# Design review: a minibinder against an Ignavibacteria SRPBCC protein

The binder covered the end of a helix and the neighbouring loops on its target, an SRPBCC domain-containing protein from Ignavibacteria. This surface offered exposed hydrophobic side chains, backbone groups free for hydrogen bonding, and a rim of basic residues. All structures and outcomes here were model predictions, and experiments might show something different.

Target sequence: MKITKPHRISRTYKQKIKAKPSLVFPLLCPNREVDWVNGWLPEEIISNSGLAELDCVFTTTNDKGKAFWIVTKYEPENFMLEIAKIVPDYYLSNIRISINDNQDNGSDLSVTYQLTSLSKNGNKKVDEFTEEYYKDFMEAWERELNYFLITGHKKEDK

Starting binder, 65 residues: MKVYRQPRIEDEELEEIYEEAERLRGDPEALREYLERQLGTSLEELGYDDPEEFFEALEDVYDML

In the starting design, a binder loop ran along target Thr151 and His153, while the binder's third helix lay across target Tyr147 and Ile150 and formed a salt bridge with target Lys18. A script chose the swaps, making each trial on the best design so far, called the baseline.

## Trial 1: R8F

Binder Arg8 shared a backbone hydrogen bond with target Thr151. With phenylalanine there, the design ranked lower and could not be placed reliably on the target. Either residue can make that bond, so the side chain may have mattered through the shape or solvation of the loop.

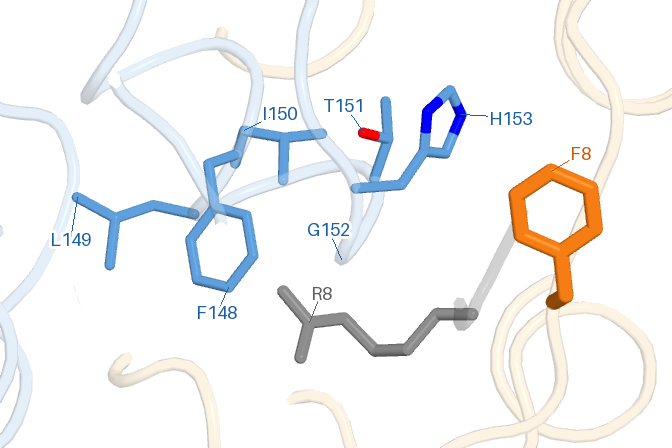
R8F overlaid on the baseline pose near target Phe148 to His153, with the old side chain gray, the new one orange and target residues blue. Only one of the repeated predictions is pictured each time, with dashes for its possible hydrogen bonds; some don't hold up in repeat predictions, and the text doesn't count them.

## Trial 2: I9Y+F54L

Binder Ile9 rested on target Thr151 and made backbone hydrogen bonds to it and His153, while binder Phe54 lay against target Ile150. The pair was strongly disfavored by the calculation, and no dependable pose emerged. Either swap could have spoiled the fit around the end of the target helix.

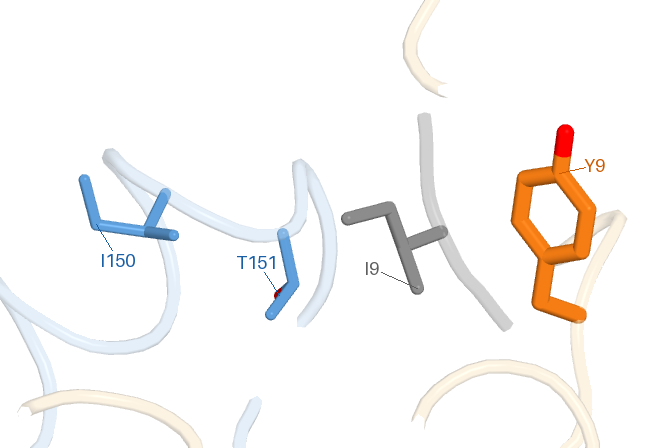
I9Y overlaid on the baseline pose beside target Ile150 and Thr151.

## Trial 3: Q6Y+E53N

Binder Gln6 only grazed target Gly152, and binder Glu53 hydrogen-bonded to target Asn105. The variant was predicted to bind far more tightly and became the baseline.

Tyr6 nestled against target Leu23, Leu27, Phe148 and Leu149 and hydrogen-bonded to the Leu23 backbone. Asn53 kept the bond to target Asn105, and binder Asp11 gained a backbone bond to target His153. An aromatic ring with a polar tip plausibly suited this hydrophobic pocket, although neither swap was tested alone.

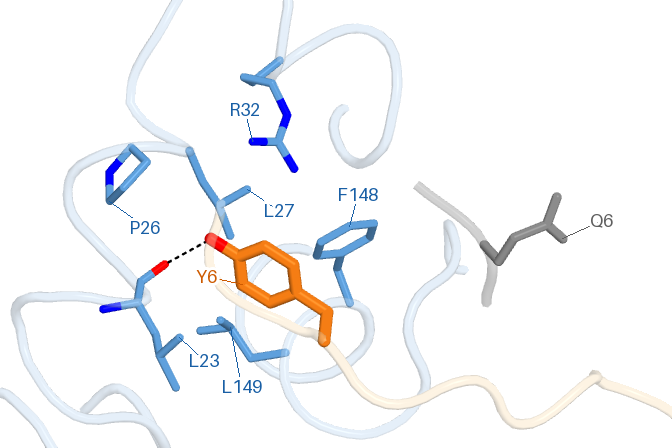
Q6Y among target Leu23, Pro26, Leu27, Arg32, Phe148 and Leu149, with the old binder overlaid on the new pose.

## Trial 4: E45K

Glu45, in a binder loop, made a backbone hydrogen bond to target Lys20. The charge reversal was superior by the score and was carried forward.

Lys45 merely brushed target Leu23. Elsewhere, binder Glu10 gained a hydrogen bond to target His153 as binder Asp11 lost contact with it, and binder Met64 settled against target Lys155. These shifts did not clearly explain the gain.

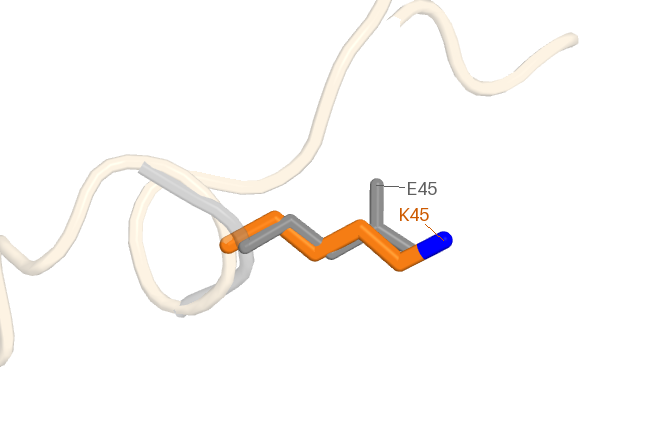
E45K, with no target residue close enough to be drawn.

## Trial 5: D11E+F54Y

Binder Asp11 hydrogen-bonded to target Tyr147, and binder Phe54 covered target Ile150. The design ranked far lower, with no trustworthy pose. Both swaps were chemically modest, but a longer acid may have misplaced its charge, or the added hydroxyl may have met nonpolar surroundings.

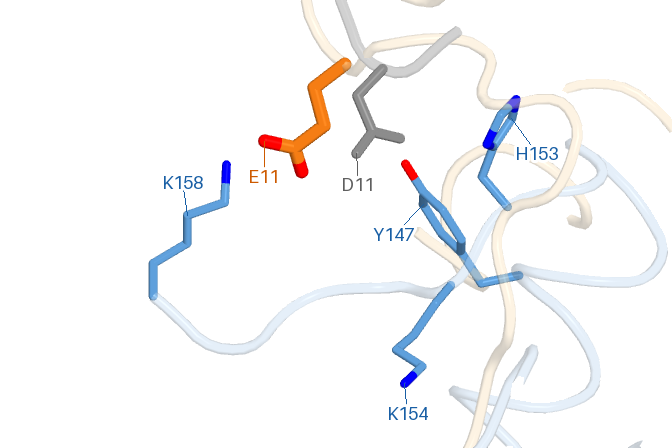
D11E overlaid on the baseline pose near target Tyr147, His153, Lys154 and Lys158.

## Trial 6: E10N+N53D

Binder Glu10 held its hydrogen bond to target His153, while binder Asn53 by now only skimmed target Asn105. The calculation favored the pair, and both swaps joined the baseline.

Asn10 had no lasting target contact, and Asp53 stayed marginal. However, binder Asp11 now leaned on target His153 and binder Val61 reached target Lys18 and Asn146, while binder Leu14 left target Tyr147. Better seating of the third helix was one possible cause.

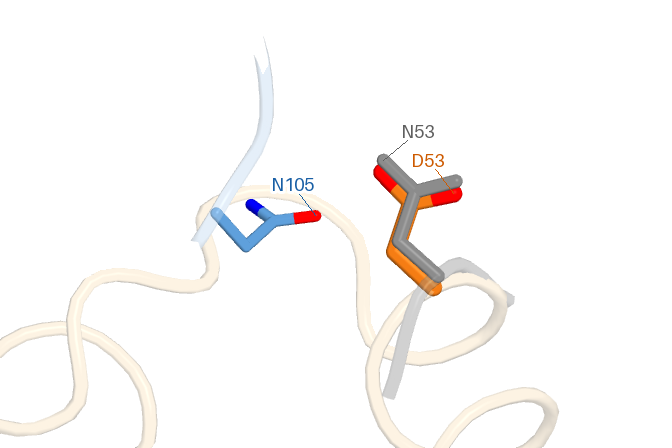
N53D beside target Asn105.

## Trial 7: K45Y

Binder Lys45 had only glancing contact with target Leu23. The tyrosine variant was predicted to bind more weakly.

Tyr45 pressed against target Leu23 and restored the backbone bond to target Lys20. Binder Tyr4 also met target Leu23 and Pro26, but binder Arg5 lost its hold on target Ser22 and Leu23. The new packing may have displaced something more useful.

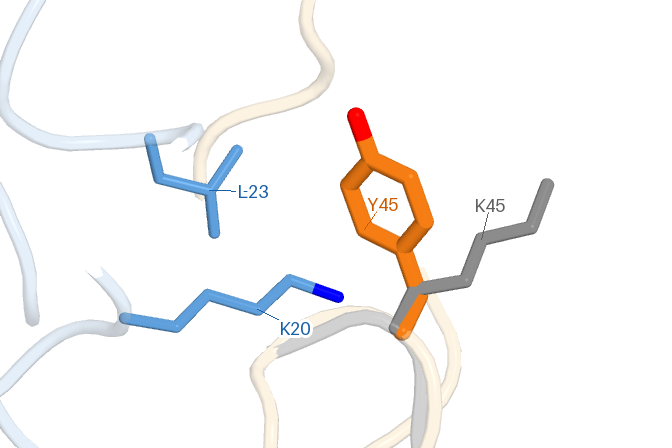
K45Y beside target Lys20 and Leu23.

## Trial 8: D11M+L39N

Binder Asp11 sat against target His153, and Leu39, in the binder's second helix, just reached target Ile150. The result was far inferior by the score.

Met11 touched both target Thr151 and His153, whereas Asn39 made no stable target contact. A polar residue at 39 may have weakened the binder's own core, or the loop may have needed its aspartate.

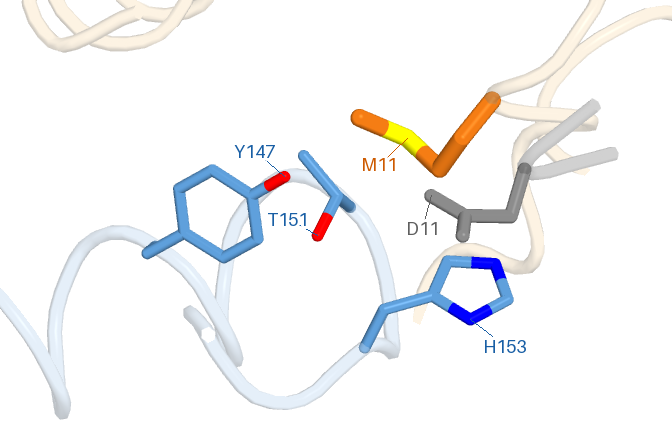
D11M with target Tyr147, Thr151 and His153.

## Trial 9: Y6F+A57Q

Binder Tyr6 occupied the hydrophobic pocket and bonded to the backbone of target Leu23, while binder Ala57 faced target Ile150. The variant ranked far lower, and its placement was uncertain. Phenylalanine lacks the hydrogen-bonding hydroxyl, and glutamine needs much more room than alanine, so either could have been responsible.

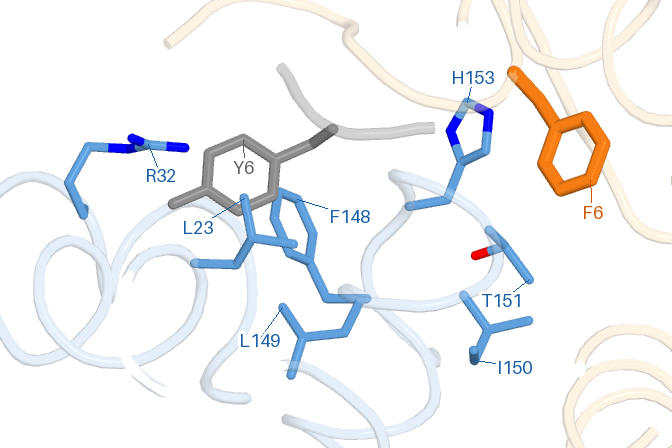
Y6F overlaid on the baseline pose near target residues including Leu23, Arg32, Phe148 and Leu149.

## Trial 10: K2E+E15R

Neither Lys2, in the binder's opening loop, nor Glu15, in its first helix, touched the target consistently. Reversing both charges was disfavored by the calculation.

The new residues also stayed off the interface. Binder Val61 lost target Lys18 and Asn146, while binder Leu14 gained target Tyr147 and Thr151, suggesting an indirect effect on how the binder sat.

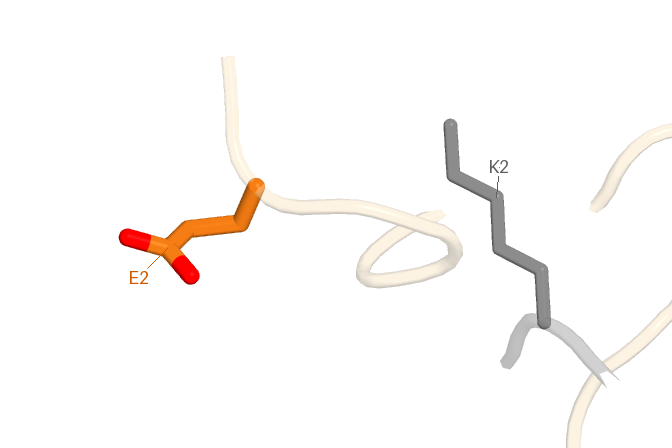
K2E, with the old binder overlaid on the new pose and no target residue near enough to draw.

## Trial 11: D11S+F54L

Binder Asp11 and Phe54 rested on target His153 and Ile150, respectively. The design was predicted to bind far more weakly.

Ser11 kept its contact, but Leu54 hardly reached target Ile150. Binder Ala57 also lost that residue, and binder Gly47 lost its backbone bond to target Asn105. The smaller leucine may have loosened the hydrophobic cluster, though serine could have contributed.

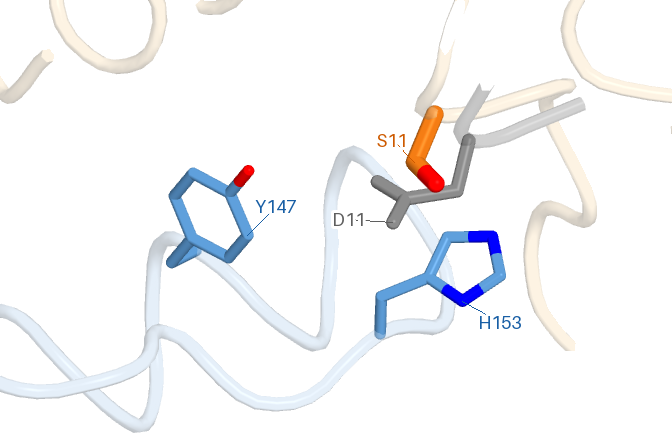
D11S beside target Tyr147 and His153.

## Trial 12: I9K+V61L

Binder Ile9 tied the loop to target Thr151 and His153, and binder Val61 fitted among target Lys18, Asn146, Tyr147 and Ile150. By the score this pair was far inferior, and it gave no reliable complex. Lysine put charge at a packing position, and leucine may have been too large for the valine's space.

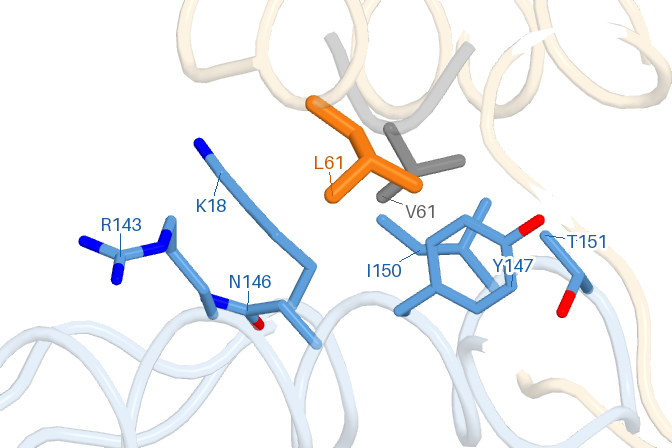
V61L among target Lys18, Arg143, Asn146, Tyr147, Ile150 and Thr151.

## Trial 13: P7Y+D60E

Binder Pro7 lay over target Leu149, Ile150 and Thr151, and binder Asp60 formed the salt bridge with target Lys18. The calculation strongly disfavored the variant.

Glu60 preserved the bridge, and Tyr7 hydrogen-bonded to the backbone of target Ile150. However, binder Arg5 came away from target Ser22 and Leu23, and binder Tyr6 from target Leu27. Proline's rigid ring may have been positioning these neighbours.

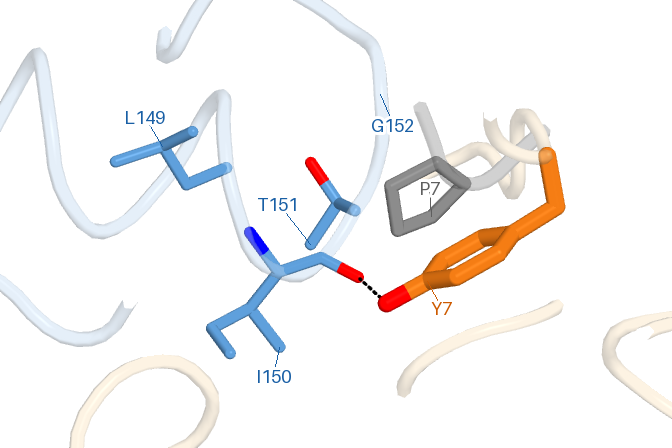
P7Y against target Leu149, Ile150, Thr151 and Gly152.

## Trial 14: D11P+Y48F

Binder Asp11 contacted target His153, while binder Tyr48 lay on target Asn105 and hydrogen-bonded to the backbone of target Lys18. This design ranked lower.

Both new residues kept their packing, but the hydrogen bond disappeared with the hydroxyl, and binder Met64 left target Lys155. The missing bond was a plausible cost, as was proline's constraint on the loop.

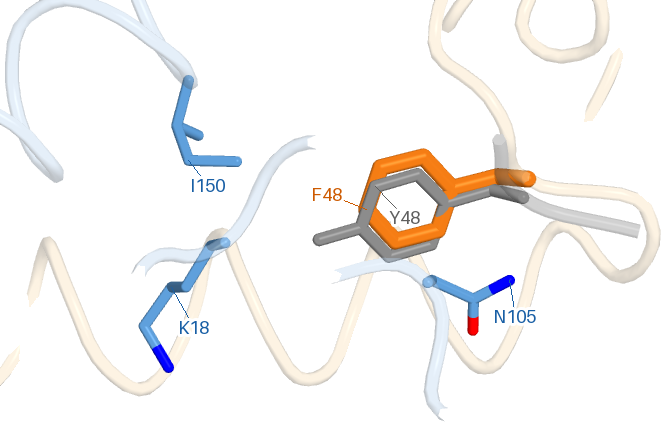
Y48F with target Lys18, Asn105 and Ile150.

## Trial 15: Y48M+F54R

Binder Tyr48 spanned target Lys18 and Asn105, and binder Phe54 met target Ile150. Predicted binding was far weaker, and no convincing pose was found. The swaps removed both rings and put a charge by a hydrophobic patch, where shedding water would probably be costly.

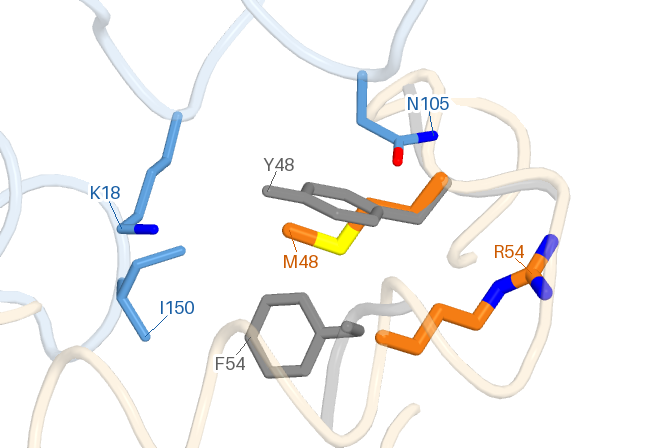
Y48M+F54R overlaid on the baseline pose near target Lys18, Asn105 and Ile150.

## Trial 16: P7E+L65Q

Binder Pro7 covered target Leu149 to Thr151, and the binder's terminal Leu65 touched target Tyr147. The pair ranked far below the baseline.

Gln65 retained its contact, but the pose shifted and Glu7 only brushed target Gly152. Binder Arg5 and Tyr6 lost their hydrogen bonds to the target backbone. This again suggested, without isolating it, that proline organised the loop.

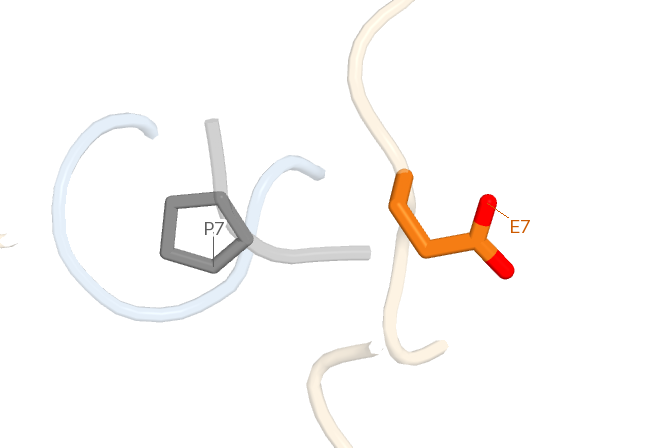
P7E, with the old binder overlaid on the new pose and no target residue within drawing range.

## Trial 17: Y6M+K45V

Binder Tyr6 filled the pocket beside target Leu23, a residue that binder Lys45 scarcely reached. The variant was far inferior by the score.

Val45 remained peripheral, and Met6 only skimmed target Phe148, Leu149 and Gly152. Binder Arg5 and Pro7 also lost contacts. Flexible methionine probably could not replace the ring and hydroxyl, although losing Lys45 may have added to the cost.

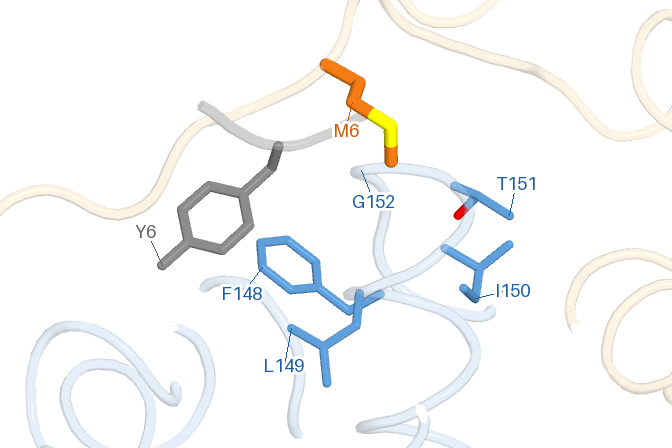
Y6M near target Phe148 to Gly152, with the old binder overlaid on the new pose.

## The final design

The best design came from trial 6 and carried Q6Y+E10N+E45K+E53D relative to the start. It ranked far higher than the starting binder, and its interface was modelled with confidence.

Final sequence: MKVYRYPRINDEELEEIYEEAERLRGDPEALREYLERQLGTSLEKLGYDDPEDFFEALEDVYDML

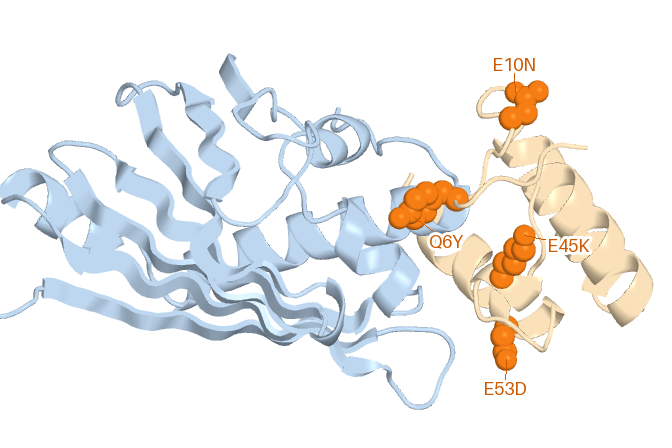
The final complex, with the target pale blue, the binder pale orange and the side chains that differ from the start as orange spheres.

## What the target wants from a binder

The predictions favored a binder gripping the end of the target helix with both a loop and a helix. Because most swaps came in pairs, most preferences at single positions remained inferences.

In the binder loop, they favored tyrosine at 6 for the pocket formed by target Leu23, Leu27, Phe148 and Leu149, rigid proline at 7, and isoleucine at 9, its backbone paired with target Thr151. Arginine was preferred to phenylalanine at 8, and every pair that replaced the short acid at 11 ranked lower.

On the binder's third helix, they favored Phe54, small Ala57 and compact Val61 around target Ile150, with nonpolar Met64 and the terminal Leu65 over target Tyr147. At the rim, target Lys18 took an acid at binder position 60 and a hydrogen bond to its backbone from binder Tyr48. Lysine was preferred at binder position 45, despite little contact.

The predictions argued against adding bulk or polarity around target Ile150, shrinking binder Phe54, or disturbing binder Arg5 to Pro7 in exchange for new contacts nearby.